Interviewer: An isoleucine on one of the target's strands lies at the heart of this site, touched by both the first and fourth helices of a 73-residue minibinder. The target is the small subunit of nitrite reductase (NADH) from Actinomycetes.

Its sequence is: MTVLHEPPPAAPPGTPPGEDTAPRWTPVCAYTDLLPERGVCALVGRHQIALFRTFDGELFAIGNHDPFSGAQVLSRGIVGTRGGSPVVISPMHRQTFSLATGACLDDPAVAVPTYPVRLSGGAVEVGAP

The starting binder is: GRPLRMFELYEKYPEIFEYYFEKMKGEPIPREDARGVVVEFIKKKGIEVPEQILPAIVDFTYDWALDFLEALQ

The predicted pose of the binder on its target:
């Protein structure tokens, strides 16, 4: 059986893994523009993204759309910690979302998209397809 | 000692944040009136808030509500 020792073949067109593993990075703001435990909203391509800096300085990006209210408000949520993990509490109906995974802690059937974030030369960059 | 965090204040006093936000949705409150709105609510509900943290609660709820209302527009 040589399948495990072969390099994987390139994926067929229609599911380009390179785009999923090498996002297009867009500078959004300076790191110093972000306040601890506050969010900002950024438009990155077609994506309205909520970008957060946590109390300890970590960066997270999720979709800004609150699936319970239909409003673009997650960037205005209350940032905190549940069970040691970073979360945001939506201001509309108080559902809580993991900043790391996008999962709703109150309803396991619900999640918001997450986006890679990095710090590059003092700029906060968000990765989106 | 350490800085007061909005999340910690929200977790202890969520009803103050929610009351103030609903007030702002109905009628914008000037900054100079924000403390009075919070004080009246905590008195009405019998919520005890230490005097040393009351200013932080007022500032956080005002700034949070203002930011949120701007996002809805």
């Amino acid at each position: 059986m040589t399948v495990l020792h072969e390099p994987p073949p390139a994926a067929p067109p229609g599911t380009p893994p390179g785009e999923d593993t090498a996002p297009r990075w867009t500078p959004v703001c300076a790191y110093t523009d972000l306040l601890p435990e506050r969010g900002v909203c950024a438009l990155v391509g077609r994506h309205q993204i909520a970008l957060f800096r946590t109390f300890d300085g970590e960066l997270f990006a999720i979709g800004n759309h609150d699936p319970f209210s239909g409003a673009q408000v997650l960037s205005r949520g209350i940032v905190g910690t549940r069970g040691g993990s970073p979360v945001v509490i939506s201001p509309m109906h108080r559902q809580t979302f993991s900043l790391a995974t996008g999962a709703c802690l109150d309803d396991p059937a619900v999640a918001v998209p997450t986006y890679p974030v990095r710090l590059s030369g003092g700029a906060v960059e968000v990765g989106a397809p | 000692g350490r800085p007061l965090r909005m999340f910690e204040l929200y977790e202890k006093y969520p009803e103050i944040f929610e009351y103030y936000f609903e007030k702002m949705k109905g009628e914008p409150i000037p900054r100079e009136d924000a403390r009075g709105v919070v004080v009246e609510f905590i008195k009405k509900k019998g919520i005890e808030v230490p005097e040393q943290i009351l200013p932080a609660i007022v500032d956080f709820t005002y700034d949070w509500a203002l930011d949120f209302l701007e996002a809805l527009q």

How do they meet?

Designer: That isoleucine is target I78, and binder M6, F7, Y10 and W64 gather around it. Binder F68 covers a neighbouring patch, while binder R5, E11 and E18 form salt bridges with target E37, R82 and R94, respectively. All structures and outcomes here come from computation rather than experiment.

Interviewer: Binder Y10, in helix 1, rests on target I78 and I89. What does Y10N do?

Designer: It is predicted to be harmless, and the starting design remains the baseline. Asparagine keeps the I78 contact and hydrogen-bonds to target R94, which loses its bridge to binder E18. The new bond may offset some lost packing.

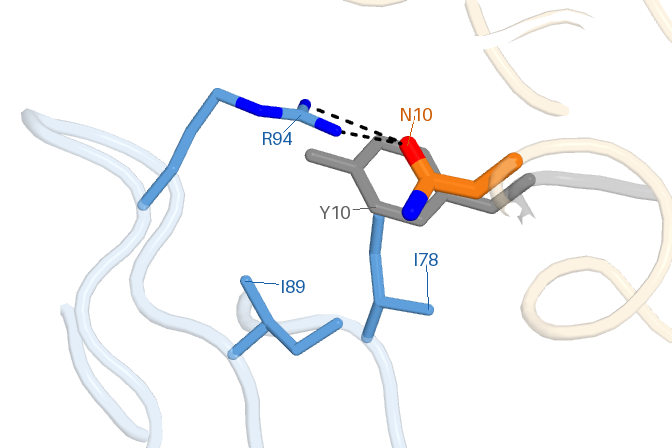
Y10N beside target I78, I89 and R94, with the old side chain gray, the new one orange and target residues blue. Here and below, any dashes link polar atoms that lie close in one sampled model; the text follows the consensus of the predictions, so the two can differ.

Interviewer: What about L9V with D67E? Binder L9 in helix 1 has no stable target contact, and D67 in helix 4 grazes target R38 and R76.

Designer: The pair is predicted to be helpful and becomes the baseline. V9 stays off the target and E67 only brushes R76, but binder Y10, P14 and F17 gain contacts with target P91, R94 and I78, respectively. The binder may settle more snugly, though neither mutation can be credited alone.

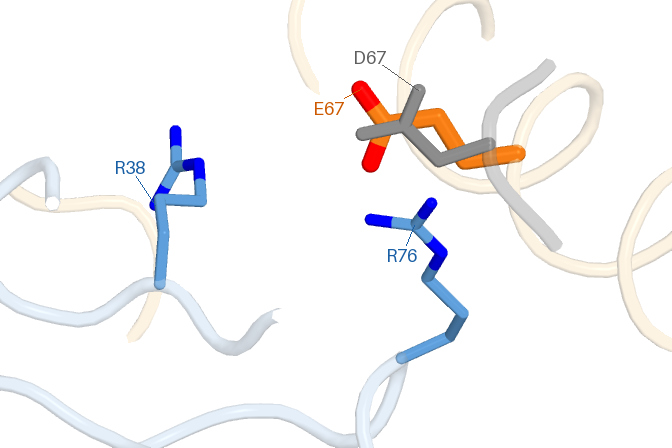
D67E with target R38 and R76.

Interviewer: Binder T61 in helix 4 makes no lasting contact with the target. How does T61V fare?

Designer: This mutation is predicted to be helpful, so it is carried forward. Valine makes no lasting contact either, leaving the gain unexplained by the interface.

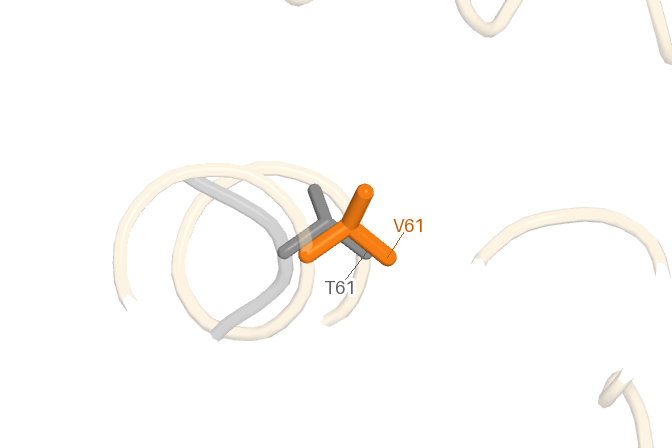
T61V, with no target residue near enough to show.

Interviewer: In helix 4, W64 touches target P91 and hydrogen-bonds to the R76 backbone, while F68 lies against target V73, R76 and M92. What happens with W64R and F68Y?

Designer: Together they are predicted to be harmful, and the baseline stands. Arginine loses the hydrogen bond and sits against target R38, while tyrosine retains V73 and M92. Repulsion between the arginines is a plausible cause, but the two mutations are not separated.

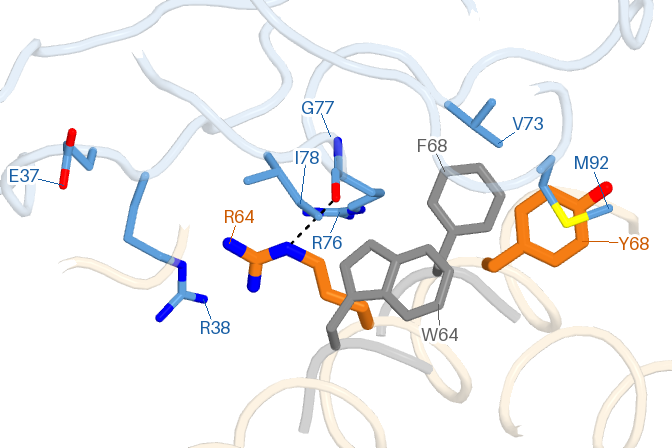
W64R and F68Y among target residues including R38, V73, R76 and M92.

Interviewer: And F21Y, where the helix 2 phenylalanine just brushes target M92?

Designer: It is predicted to be harmful and is dropped. Tyrosine brushes M92 too, so the contacts offer no explanation.

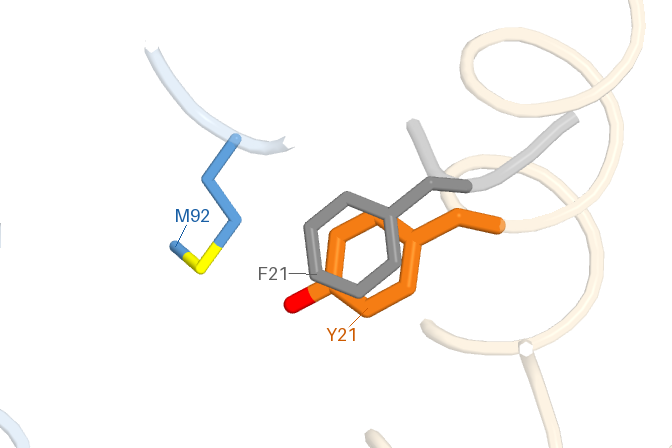
F21Y next to target M92.

Interviewer: Suppose binder F68, on target V73, R76 and M92, changes alone, as F68S?

Designer: That is predicted to be very harmful, so phenylalanine stays. Serine touches target P91 instead of those residues. A small polar side chain probably cannot cover this largely hydrophobic patch.

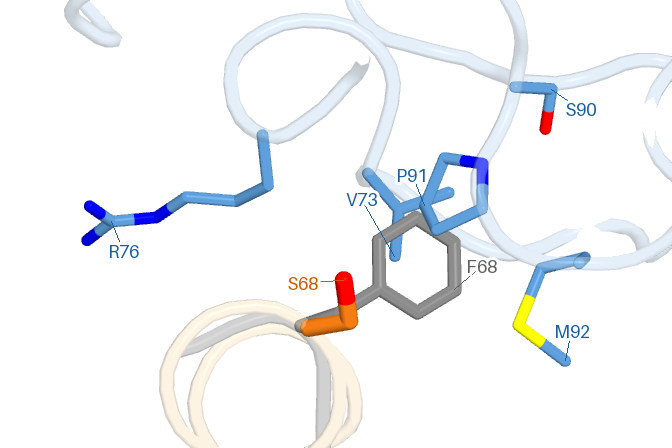
F68S with target V73, R76, P91 and M92.

Interviewer: Binder E11 in helix 1 pairs with target R82. What does E11I do?

Designer: The swap is predicted to be harmless, leaving the baseline as it is. Isoleucine gives up the salt bridge and only skims target I89, which suggests the bridge contributes little.

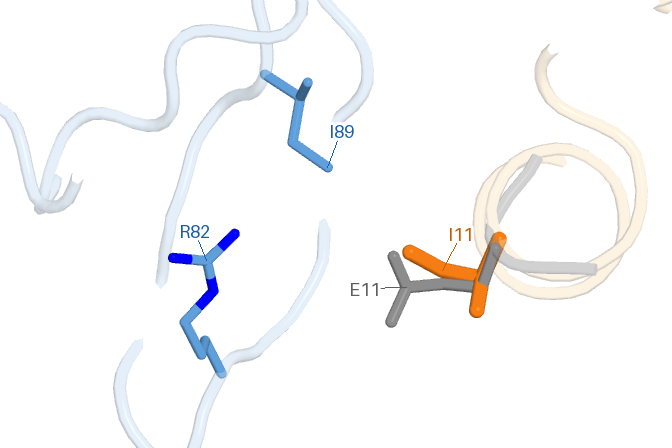
E11I with target R82 and I89.

Interviewer: Binder F60 in helix 4 has no regular partner on the target. What about F60N?

Designer: It is predicted to be very helpful, and this mutant becomes the baseline. Asparagine merely grazes target R38. In helix 2, however, E15 gains a bridge to target R94, F17 reaches target P91, and E18 reaches target M92. Binder P14 and F68 let go of R94 and R76, respectively. The benefit may be indirect, through a better seating of helix 2.

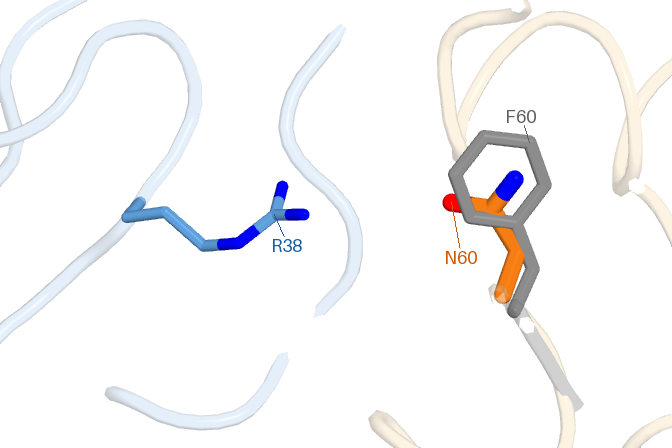
F60N near target R38.

Interviewer: Binder A71 in helix 4 lightly touches target V73 and R76. How does A71L do?

Designer: It is predicted to be very harmful and is not kept. Leucine may be too bulky here, but the mutant has no reliable modelled placement, so that is only a guess.

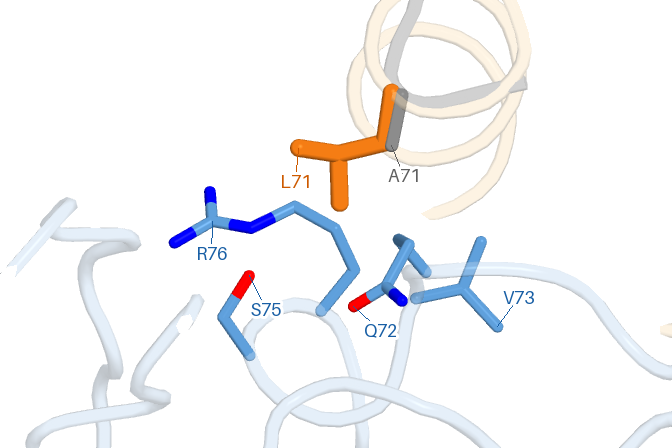
A71L laid onto the earlier design's pose, with target Q72, V73, S75 and R76.

Interviewer: Binder Y10 now lies against target I78, I89 and P91. What follows from Y10V?

Designer: Valine is predicted to be very harmful, so tyrosine remains. V10 holds only I78, the binder shifts, and its F7 loses target I78, V79 and T81. Size alone seems an unlikely cause, since asparagine is tolerated in the starting design. Valine's branched shape or lack of a polar tip may matter.

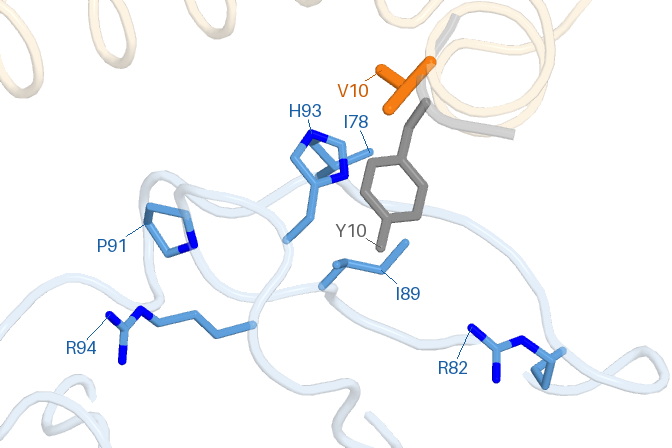
Y10V among target residues including I78, I89, P91 and R94.

Interviewer: Binder E11 bridges to target R82, and E15 in helix 2 to target R94. What about E11D with E15G?

Designer: The combination is predicted to be harmful and is set aside. Aspartate keeps the R82 bridge, while glycine hardly reaches R94. Losing that charge pair or loosening the helix with glycine could be responsible, though E11D cannot be ruled out.

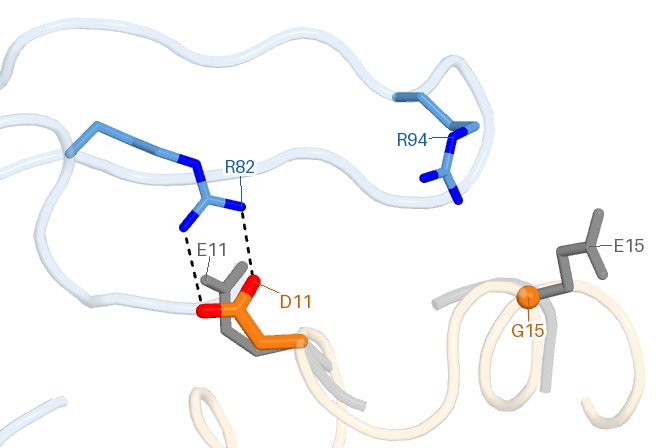
E11D and E15G with target R82 and R94.

Interviewer: In this baseline, binder F68 rests on target V73 and M92. What does F68L give?

Designer: A mutant predicted to be very harmful, so the baseline holds. Leucine keeps V73 but trades M92 for target P91, and binder E15 loses its bridge to target R94. Being hydrophobic is apparently not enough, and the ring's broad, flat shape may be what fits.

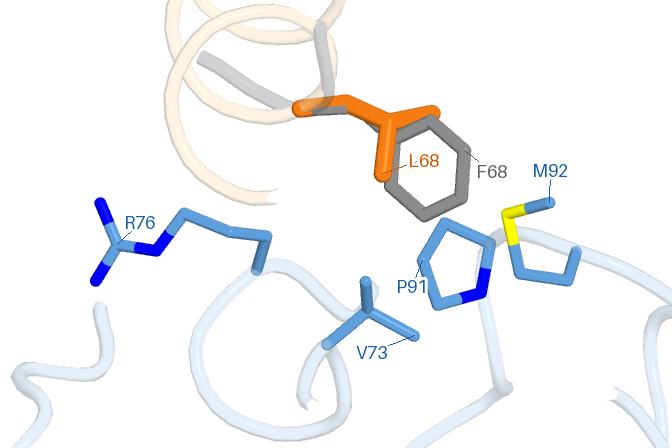
F68L with target V73, R76, P91 and M92.

Interviewer: Binder L72, near the end of helix 4, also leans on target V73. And L72M?

Designer: It is predicted to be very harmful, and leucine is retained. Methionine makes no stable target contact, perhaps because its flexible chain settles less readily against V73.

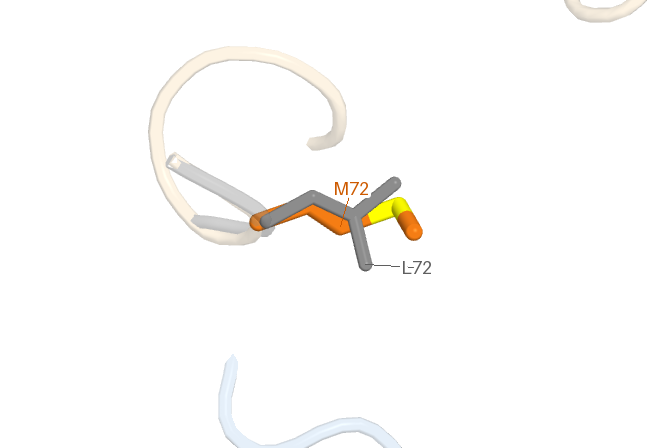
L72M, with the old binder laid onto the new pose and no target residue near enough to show.

Interviewer: Binder F7 in helix 1 spans target I78, V79, G80, T81 and I89. What happens with F7E?

Designer: This change is predicted to be harmful and is not adopted. Glutamate touches G80 and hydrogen-bonds to the T81 backbone, but lies near the negative charge of target E37. The bond probably cannot repay both the repulsion and the lost packing.

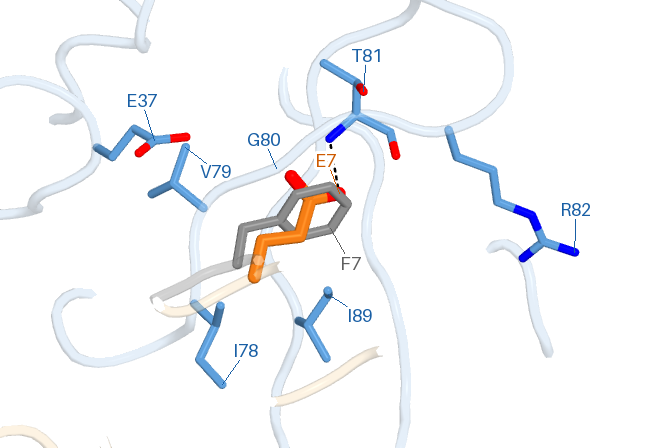
F7E among target residues including E37, I78, G80, T81 and I89.

Interviewer: How about K44A with F68E? Binder K44 in helix 3 has no consistent target contact, and F68 covers target V73 and M92.

Designer: The pair is predicted to be very harmful, and neither is kept. Neither new residue holds the target, and the binder shifts, taking its F7 off target I78, V79 and T81. Charge at a hydrophobic patch is the likelier cause, given the other F68 mutants, although K44A is not examined alone.

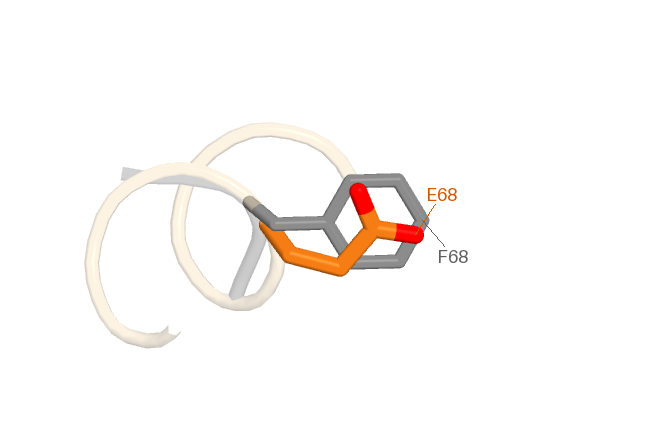
F68E, with the old binder laid onto the new pose and no target residue near enough to show.

Interviewer: Binder Y10 touches target I78, I89 and P91, and binder E67 now bridges to target R76. What do Y10Q and E67W do?

Designer: Together they are predicted to be harmless, and the baseline is unchanged. Glutamine keeps only I78. W67 lies against target R38 and R76, with a backbone hydrogen bond to R76, and binder E70 takes over the salt bridge. These gains may balance the lost packing, or a polar amide may simply be acceptable at position 10.

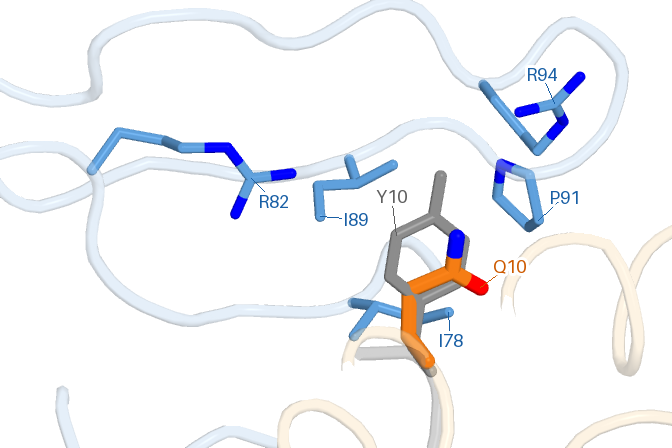
Y10Q with target I78, R82, I89, P91 and R94.

Interviewer: Which design comes out best overall?

Designer: The one carrying L9V, F60N, T61V and D67E. It is predicted to be far better than the start, with a confidently modelled interface.

Its sequence is: GRPLRMFEVYEKYPEIFEYYFEKMKGEPIPREDARGVVVEFIKKKGIEVPEQILPAIVDNVYDWALEFLEALQ

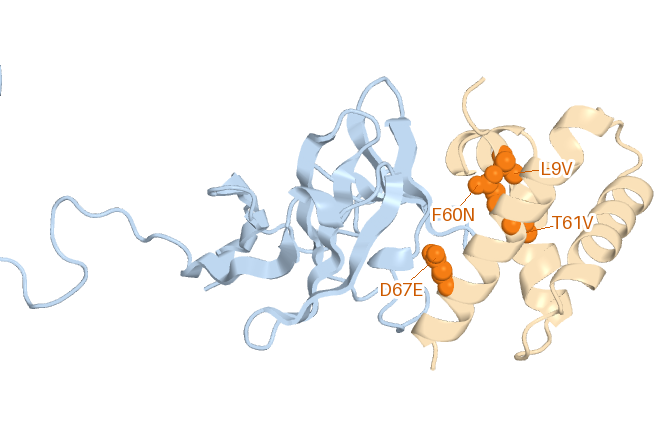
The whole final complex, with the target pale blue, the binder pale orange and side chains that differ from the start as orange spheres.

Interviewer: So what does this target want from a binder?

Designer: The predictions favor close-fitting hydrophobic cover of two patches. Binder F7, with M6, Y10 and F17, covers the strands around target I78. Binder F68 and L72 cover the loop patch of target V73 and M92, with binder W64 alongside, bonded to the target's R76 backbone. Phenylalanine is favored at 7 and 68, and leucine at 72. Position 10 accepts tyrosine or, in the settings seen, a polar amide. At the rim, the best design pairs binder E15 with target R94, while the bridge to target R82 looks dispensable.

Positions with little direct contact matter too, with asparagine favored at binder position 60 and valine at 61. The predictions argue against charge at 7, valine at 10, tyrosine at 21, leucine at 71, methionine at 72 and a nonaromatic residue at 68. Less certainly, they discourage glycine at 15 and an arginine facing target R38.